A binder to this site on the plasmid stabilization protein from the Nitrospinae/Tectomicrobia group faces a mixed chemical problem. Aliphatic and aromatic side chains lie among charged ones across strands, loops and a C-terminal helix, so nonpolar surface must be covered without stranding polar groups away from water. All structures and binding effects described here were computed, not measured.

Target sequence: MIPVIFHQDAEAELKEAIAYYERQRAGLGISFQTEVEEAVQLIQQNPRRFPRHHEFGLRGYQTKRFPYTIFYLELDEAAWIVAVAHQRRRPGYWAHRISM

Starting 84-residue minibinder: SAAALERRKAAQRPTLRELQAELRAEVEPVMRAAREADGVDDEGDESEEEKFNRAYRYYPGAIMRLFRRFVRKLRRRFKALRNQ

Predicted structure:
């Protein structure tokens, strides 16, 4: 199973979203975390599973119950999670993170 | 062993952090050129996101070429040698 790496800002986004949803309703943050964990496992099994994002070639998983897309760079033998992006954020707002 | 050789070769390749630093150094002059083109005098309060977005707006081809090269190097960093 290939390694998955989180950009520090993507990890922060994940933690912030979990905390936000848990404040909205007990257990909702856990549901969000569970969906992300399952998506990460699917990425580890096949990093090409989800469709490409055209602007920078990253792939994205769109959460089913939540308005988030998990953007990652598929590296054949690894996956790099670059953003846990709320869908209302400007497309590609995370792009500068590649060089950071 | 073949596995030990592969691990040693992987350890000699640049890390993600090193490749990011290289990319940053390559992007920096593009960001500077974009500031000049836009007439911006000072980088003072501008976020890294804002600087990058301007560079991409003015020079999208240059940014994309640097990004594609970076991705290629990253893939080589994680690639098992026997799967070339």
């Amino acid at each position: 199973m290939i390694p998955v790496i989180f950009h520090q800002d993507a990890e922060a986004e994940l933690k912030e979203a979990i905390a936000y949803y848990e404040r909205q309703r007990a257990g909702l943050g856990i549901s969000f975390q569970t969906e992300v964990e399952e998506a990460v496992q699917l990425i580890q099994q096949n990093p090409r599973r989800f469709p490409r994002h055209h602007e920078f070639g990253l792939r994205g998983y769109q959460t089913k119950r939540f308005p988030y897309t998990i953007f990652y760079l598929e590296l054949d033998e690894a996956a790099w999670i670059v953003a846990v992006a709320h869908q209302r954020r400007r497309p590609g707002y995370w792009a500068h993170r590649i060089s950071m | 062993s073949a596995a030990a050789l592969e691990r040693r070769k992987a350890a000699q390749r640049p890390t993600l952090r090193e490749l990011q630093a290289e990319l940053r150094a390559e992007v920096e002059p593009v960001m500077r050129a974009a500031r000049e083109a836009d007439g911006v005098d000072d980088e003072g309060d501008e976020s890294e996101e804002e600087k990058f977005n301007r560079a991409y707006r003015y020079y999208p081809g240059a940014i994309m070429r640097l990004f594609r090269r970076f991705v290629r190097k990253l893939r080589r960093r994680f690639k098992a040698l026997r799967n070339q």

Each variant was made from, and compared with, the best design so far, termed the reference.

## Variant 1

Binder Phe52, which touched target Phe56, Ala95 and His96, was changed to Trp, and Leu74, against target Leu75 and Trp80, to Ile. Binding was expected to be weaker than the reference's. The binder shifted, Trp52 lacked the contact with target Phe56, and Ile74 met target Leu73 instead of its former partners. The larger ring or the β-branched side chain may have fitted poorly.

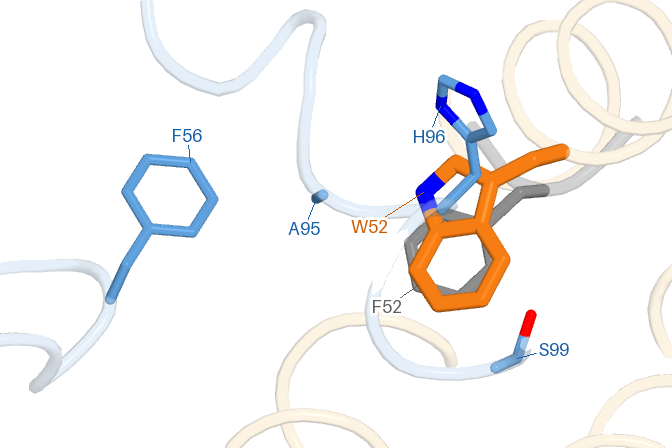
Phe52 to Trp near target Phe56, Ala95 and His96, with the old side chain gray, the new orange and target residues blue. Dashes in these pictures mark polar contacts in a single prediction; only those that persist from model to model count as bonds in the text.

## Variant 2

In binder helix 3, Phe67 was changed to Met and Arg75 to Glu. Phe67 had contacted target Phe56, Leu58 and Ile98; Arg75 had paired with target Glu74 and touched Leu75, near the like-charged Arg52. Here the changes greatly lowered predicted binding. In a shifted pose, Met67 touched target Phe56, Ala95 and Ile98, while Glu75 paired with target Arg52. That salt bridge apparently could not offset losing the ring, the Glu74 bonds or both.

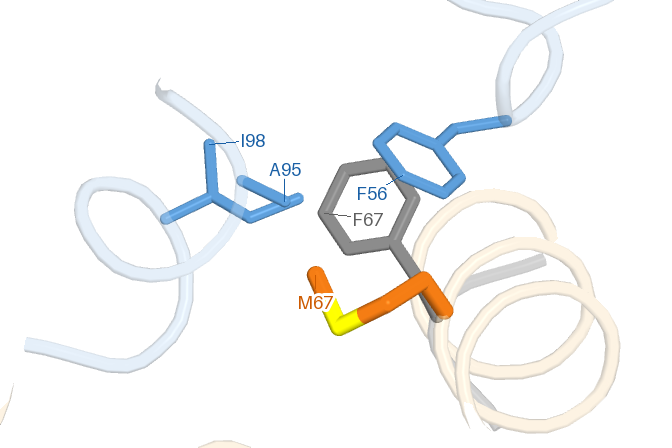
Phe67 to Met near target Phe56, Ala95 and Ile98, with the old binder laid onto the new pose.

## Variant 3

Binder Gln20, which touched target Trp80 and hydrogen-bonded to the backbone of Arg97 and Ile98, was changed to Arg, and Leu74, beside target Leu75 and Trp80, to Phe. If tested, this variant would be expected to fall far behind the reference. No reliable pose emerged, so contacts offered no explanation, although either larger residue could have crowded target Trp80.

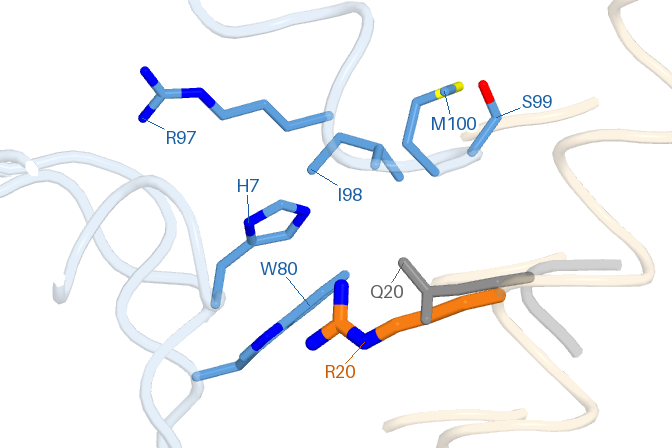
Gln20 to Arg, laid onto the earlier pose, near target Trp80, Arg97 and Ile98.

## Variant 4

Binder Val40, a loop residue without persistent target contact, was changed to Leu, and Phe78, against target Ile5, Leu75, Glu77 and Ala78, to Met. The changes produced tighter predicted binding and were carried forward. Leu40 remained unengaged and Met78 kept only target Leu75, while binder Arg13, Tyr56 and Arg82 gained contacts with target Ile5, Glu55 and Glu77, respectively. Contacts at the changed positions did not explain the gain.

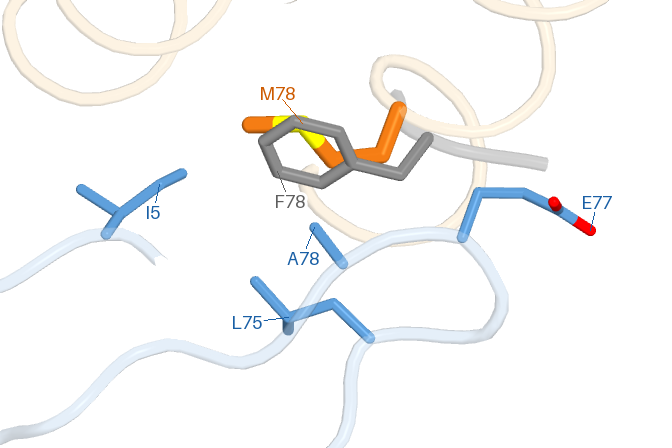
Phe78 to Met near target Ile5, Leu75, Glu77 and Ala78.

## Variant 5

In binder helix 1, Lys9, which grazed target Pro3, was changed to Leu, and Gln12, on target Pro3 and Ile5, to Met. Binding was expected to be stronger, and this variant became the reference. Both new residues covered target Pro3 and Ile5, Met12 also reached target Ala78, and binder Leu5 and Arg8 joined in at Pro3. Nonpolar side chains probably suited this hydrophobic patch better, although their separate shares were unresolved.

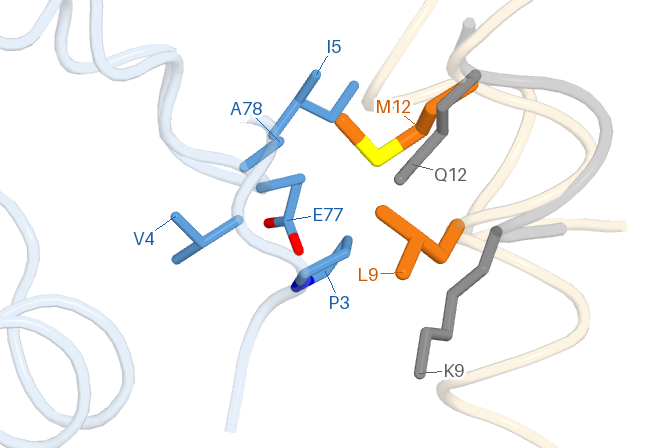
Lys9 to Leu and Gln12 to Met near target Pro3, Ile5 and Ala78.

## Variant 6

Binder Phe67, then on target Phe56 and Ile98, was changed to Ala, and Arg75, the partner of target Glu74, to His. Here predicted binding fell sharply. Ala67 no longer reached target Ile98, and His75 kept the hydrogen bond to the Glu74 backbone but not the salt bridge. Reduced nonpolar burial and the loss of a long cation were both plausible causes.

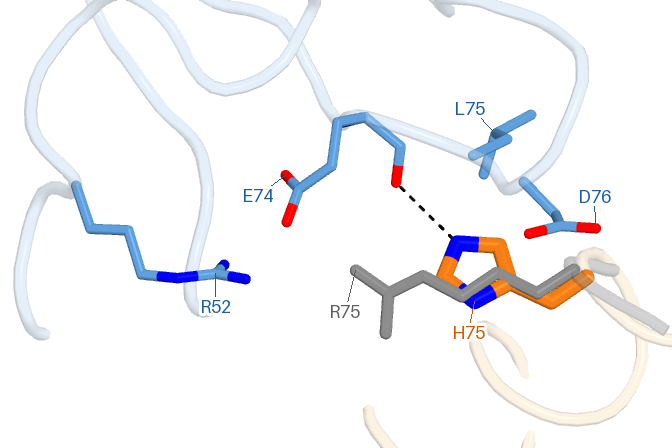
Arg75 to His near target Arg52, Glu74, Leu75 and Asp76.

## Variant 7

Binder Met12, on target Pro3, Ile5 and Ala78, was returned to Gln, and Met78, on target Leu75 and Ala78, was changed to Ala. In a test, the variant would be predicted to trail the reference widely. Both new residues merely brushed the target, and binder Leu5 and Arg8 lost contacts. Removing nonpolar bulk from two helices probably loosened this end of the interface.

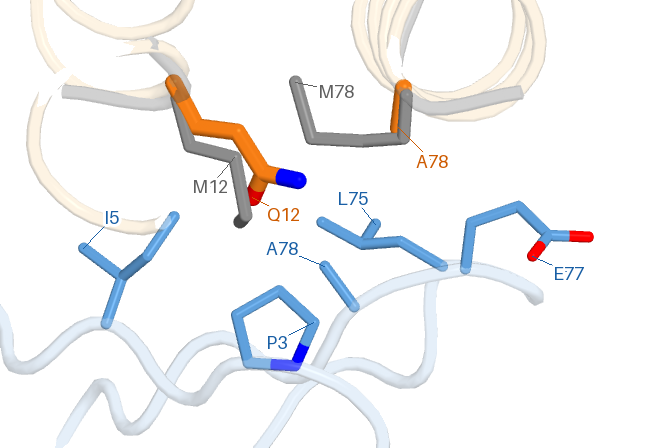
Met12 to Gln and Met78 to Ala near target Pro3, Ile5, Leu75 and Ala78.

## Variant 8

Binder Phe52, against target Phe56, Ala95 and His96, was changed to Gln, as was Arg82, which formed a salt bridge with target Glu77. The result was much weaker modelled binding. The binder could not be placed with confidence, perhaps because aromatic packing and a charge pair were removed together.

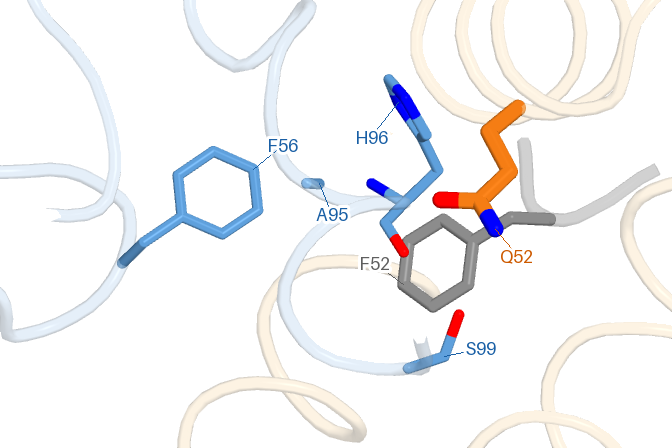
Phe52 to Gln near target Phe56, Ala95 and His96.

## Variant 9

Binder Leu16, which lay against target Ile5 and Trp80, was changed to Tyr, and Glu48, beside target Met100, to Leu. For this variant, expected binding was far weaker than the reference's. No dependable complex was obtained. Tyrosine may have been too bulky for the leucine's space, but an effect of Leu48 could not be excluded.

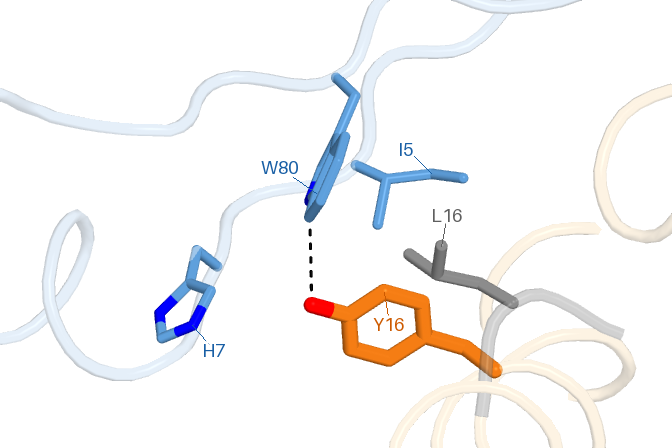
Leu16 to Tyr near target Ile5, His7 and Trp80.

## Variant 10

Arg24 in binder helix 1, only marginally in contact with target Ser99 and Met100, was changed to Gln. Here the change kept predicted binding about steady, and it was not retained. Gln24 lay against target Ser99 and hydrogen-bonded to it, while binder Arg8 lost its salt bridge with target Glu77. A peripheral hydrogen bond, competing with water, probably added little.

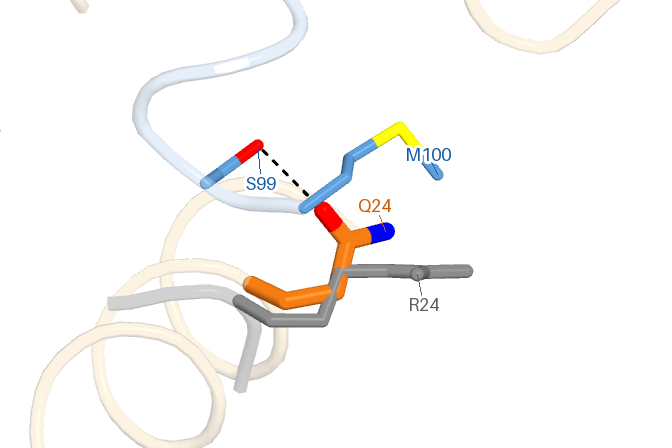
Arg24 to Gln near target Ser99 and Met100.

## Variant 11

Binder Leu9, on target Pro3 and Ile5, was changed to Met, and Glu49, on target His96, to Asn. If tested, the pair would be expected to come out behind the reference. Both positions kept their partners, and Asn49 added packing and a backbone hydrogen bond with target Tyr93. Binder Arg8 lost its salt bridge, but that had been tolerated in variant 10, so the contacts left the decline unexplained.

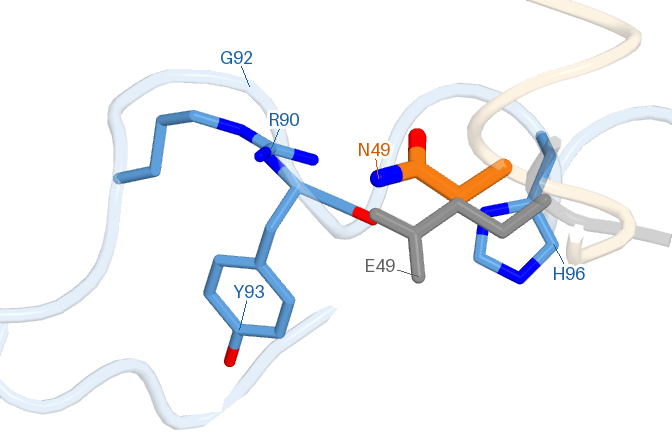
Glu49 to Asn near target Tyr93 and His96.

## Variant 12

Binder Arg24, at the fringe of target Ser99 and Met100, was changed to Tyr. This produced essentially unaltered binding in the model, and the reference stood. The ring rested on target Met100, while binder Leu5 lost a contact and Arg8 its salt bridge. Position 24 appeared to accept quite different chemistries without net benefit.

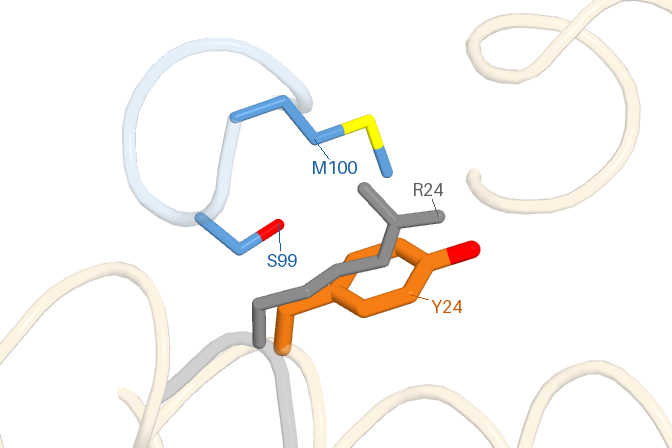
Arg24 to Tyr near target Ser99 and Met100.

## Variant 13

Binder Arg24, skimming the target's C terminus, was changed to Trp, and Phe52, on target Phe56, Ala95 and His96, to Tyr. Binding was expected to be much weaker than the reference's. Trp24 scarcely met target Ser99, and Tyr52 hydrogen-bonded to the backbone of target Gly92 but left Phe56. The pose shifted, costing helix 1 contacts. Given the earlier tolerance at position 24, the added hydroxyl was the likelier cause, though it was not isolated.

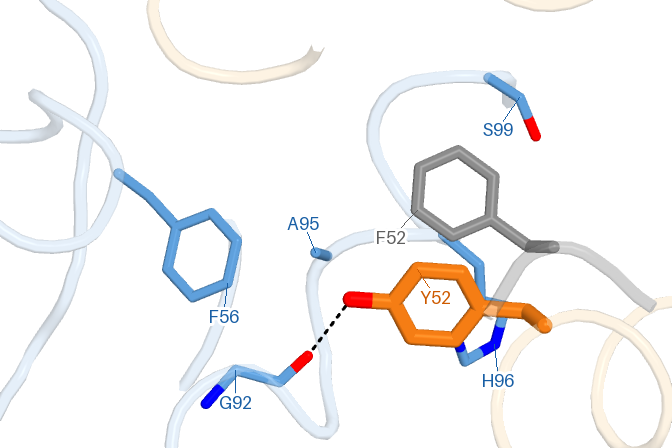
Phe52 to Tyr near target Phe56, Gly92, Ala95 and His96.

## Variant 14

Binder Glu49, beside target His96, was changed to Asn, and Arg75, bonded to target Glu74, to Leu. Here the changes lowered computed binding severely, leaving no credible pose. Asn49 had accompanied a smaller decline in variant 11, which suggested a substantial cost from Leu, whose side chain can form neither a salt bridge nor a hydrogen bond.

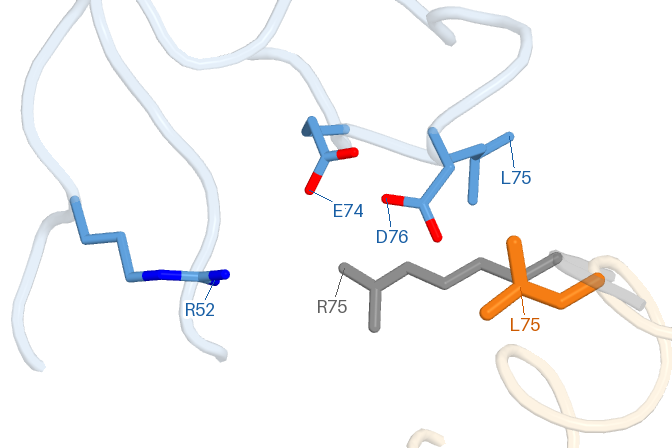
Arg75 to Leu, laid onto the earlier pose, near target Arg52, Glu74 and Asp76.

## Variant 15

Binder Leu16, on target Ile5 and Trp80, was changed to Pro, and Lys79, which grazed target Glu77, to Gln. The variant was predicted to finish far behind the reference if tested. Pro16 only brushed target Ile5, and Gln79 stayed marginal. The binder moved, with Leu5 and Arg8 leaving target Pro3 for Gln33 and Glu37. Proline, lacking a backbone NH, probably distorted helix 1 as well as removing packing.

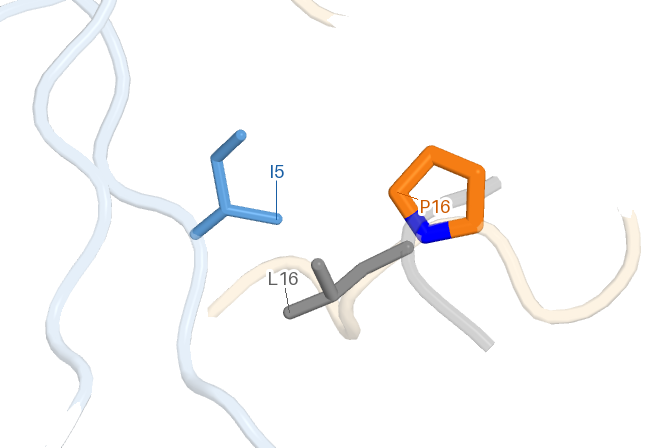
Leu16 to Pro near target Ile5, with the old binder laid onto the new pose.

## Variant 16

Binder Met78, in contact with target Leu75 and Ala78, was returned to Phe. The change produced tighter predicted binding and entered the reference. The ring spanned target Ile5, Leu75, Glu77 and Ala78, probably filling this patch more completely. The gain in variant 4 may therefore have come from Leu40, or the preference at position 78 may have changed with the new helix 1 residues.

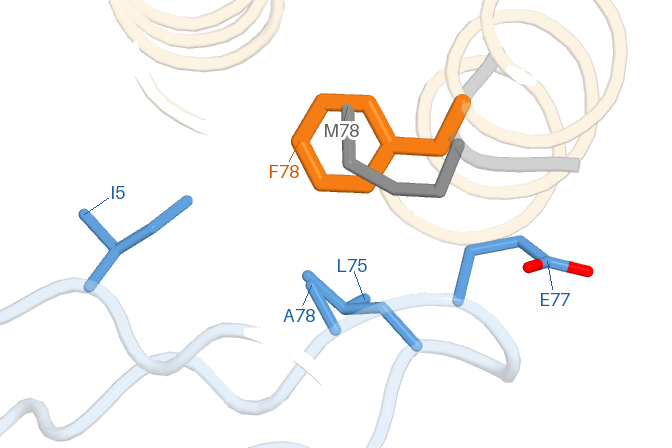
Met78 to Phe near target Ile5, Leu75, Glu77 and Ala78.

## Variant 17

In binder helix 2, Glu49, then on target Tyr93 and His96, was changed to Gln, and Phe52, on target Phe56, Ala95 and His96, to Leu. For this variant, binding was expected to be far weaker than the reference's. No pose could be trusted. Hydrophobicity without a flat ring may have been insufficient at position 52, although the lost charge at position 49 could also have mattered.

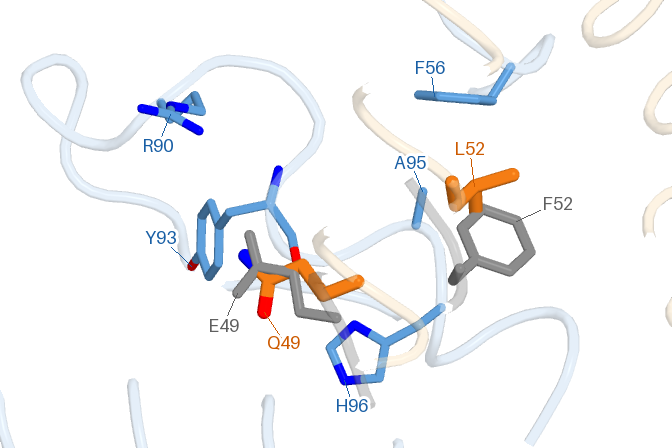
Glu49 to Gln and Phe52 to Leu near target Phe56, Tyr93, Ala95 and His96.

## Variant 18

Binder Asn53, which had no lasting target contact, was changed to Ala, and Phe78, on target Ile5, Leu75, Glu77 and Ala78, to Trp. Here the changes greatly reduced predicted binding. Trp78 hydrogen-bonded to the backbone of target Asp76 and Glu77 but left Ile5 and Leu75 for Pro3, which binder Met12 no longer touched. The indole was probably too large to sit as the phenyl ring had, though Ala53 may have contributed.

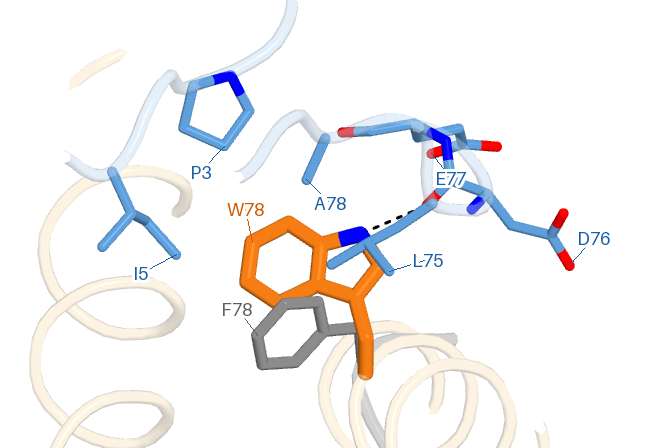
Phe78 to Trp near target Pro3, Ile5, Leu75, Asp76 and Glu77.

## Final design and target preferences

Variant 16 was the best design, with predicted binding far stronger than the starting design's. It carried Lys9 to Leu, Gln12 to Met and Val40 to Leu.

Final sequence: SAAALERRLAAMRPTLRELQAELRAEVEPVMRAAREADGLDDEGDESEEEKFNRAYRYYPGAIMRLFRRFVRKLRRRFKALRNQ

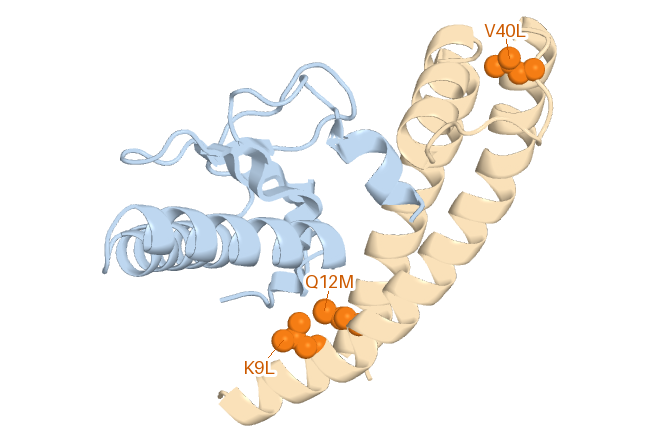
The final complex, with the target pale blue, the binder pale orange and side chains differing from the start as orange spheres.

The predictions favored nonpolar residues, Leu and Met, at binder positions 9 and 12 around target Pro3, and Phe at position 78 across target Ile5 and Leu75. They also favored keeping binder Phe52 and Phe67 against target Phe56, Leu16 and Leu74 on the nonpolar surface around target Trp80 and Leu75, Gln20 bonded to the target backbone, and Arg75 paired with target Glu74. Most of these preferences were inferred from paired changes. Binder position 24 tolerated Gln and Tyr, and the role of Leu40 remained unexplained.

The predictions argued against resizing or adding polarity to the phenylalanines at positions 52, 67 and 78, removing the positive charge at position 75, and placing Pro or a bulky ring at position 16. Designs that gained a hydrogen bond or salt bridge while giving up close nonpolar packing generally fared poorly.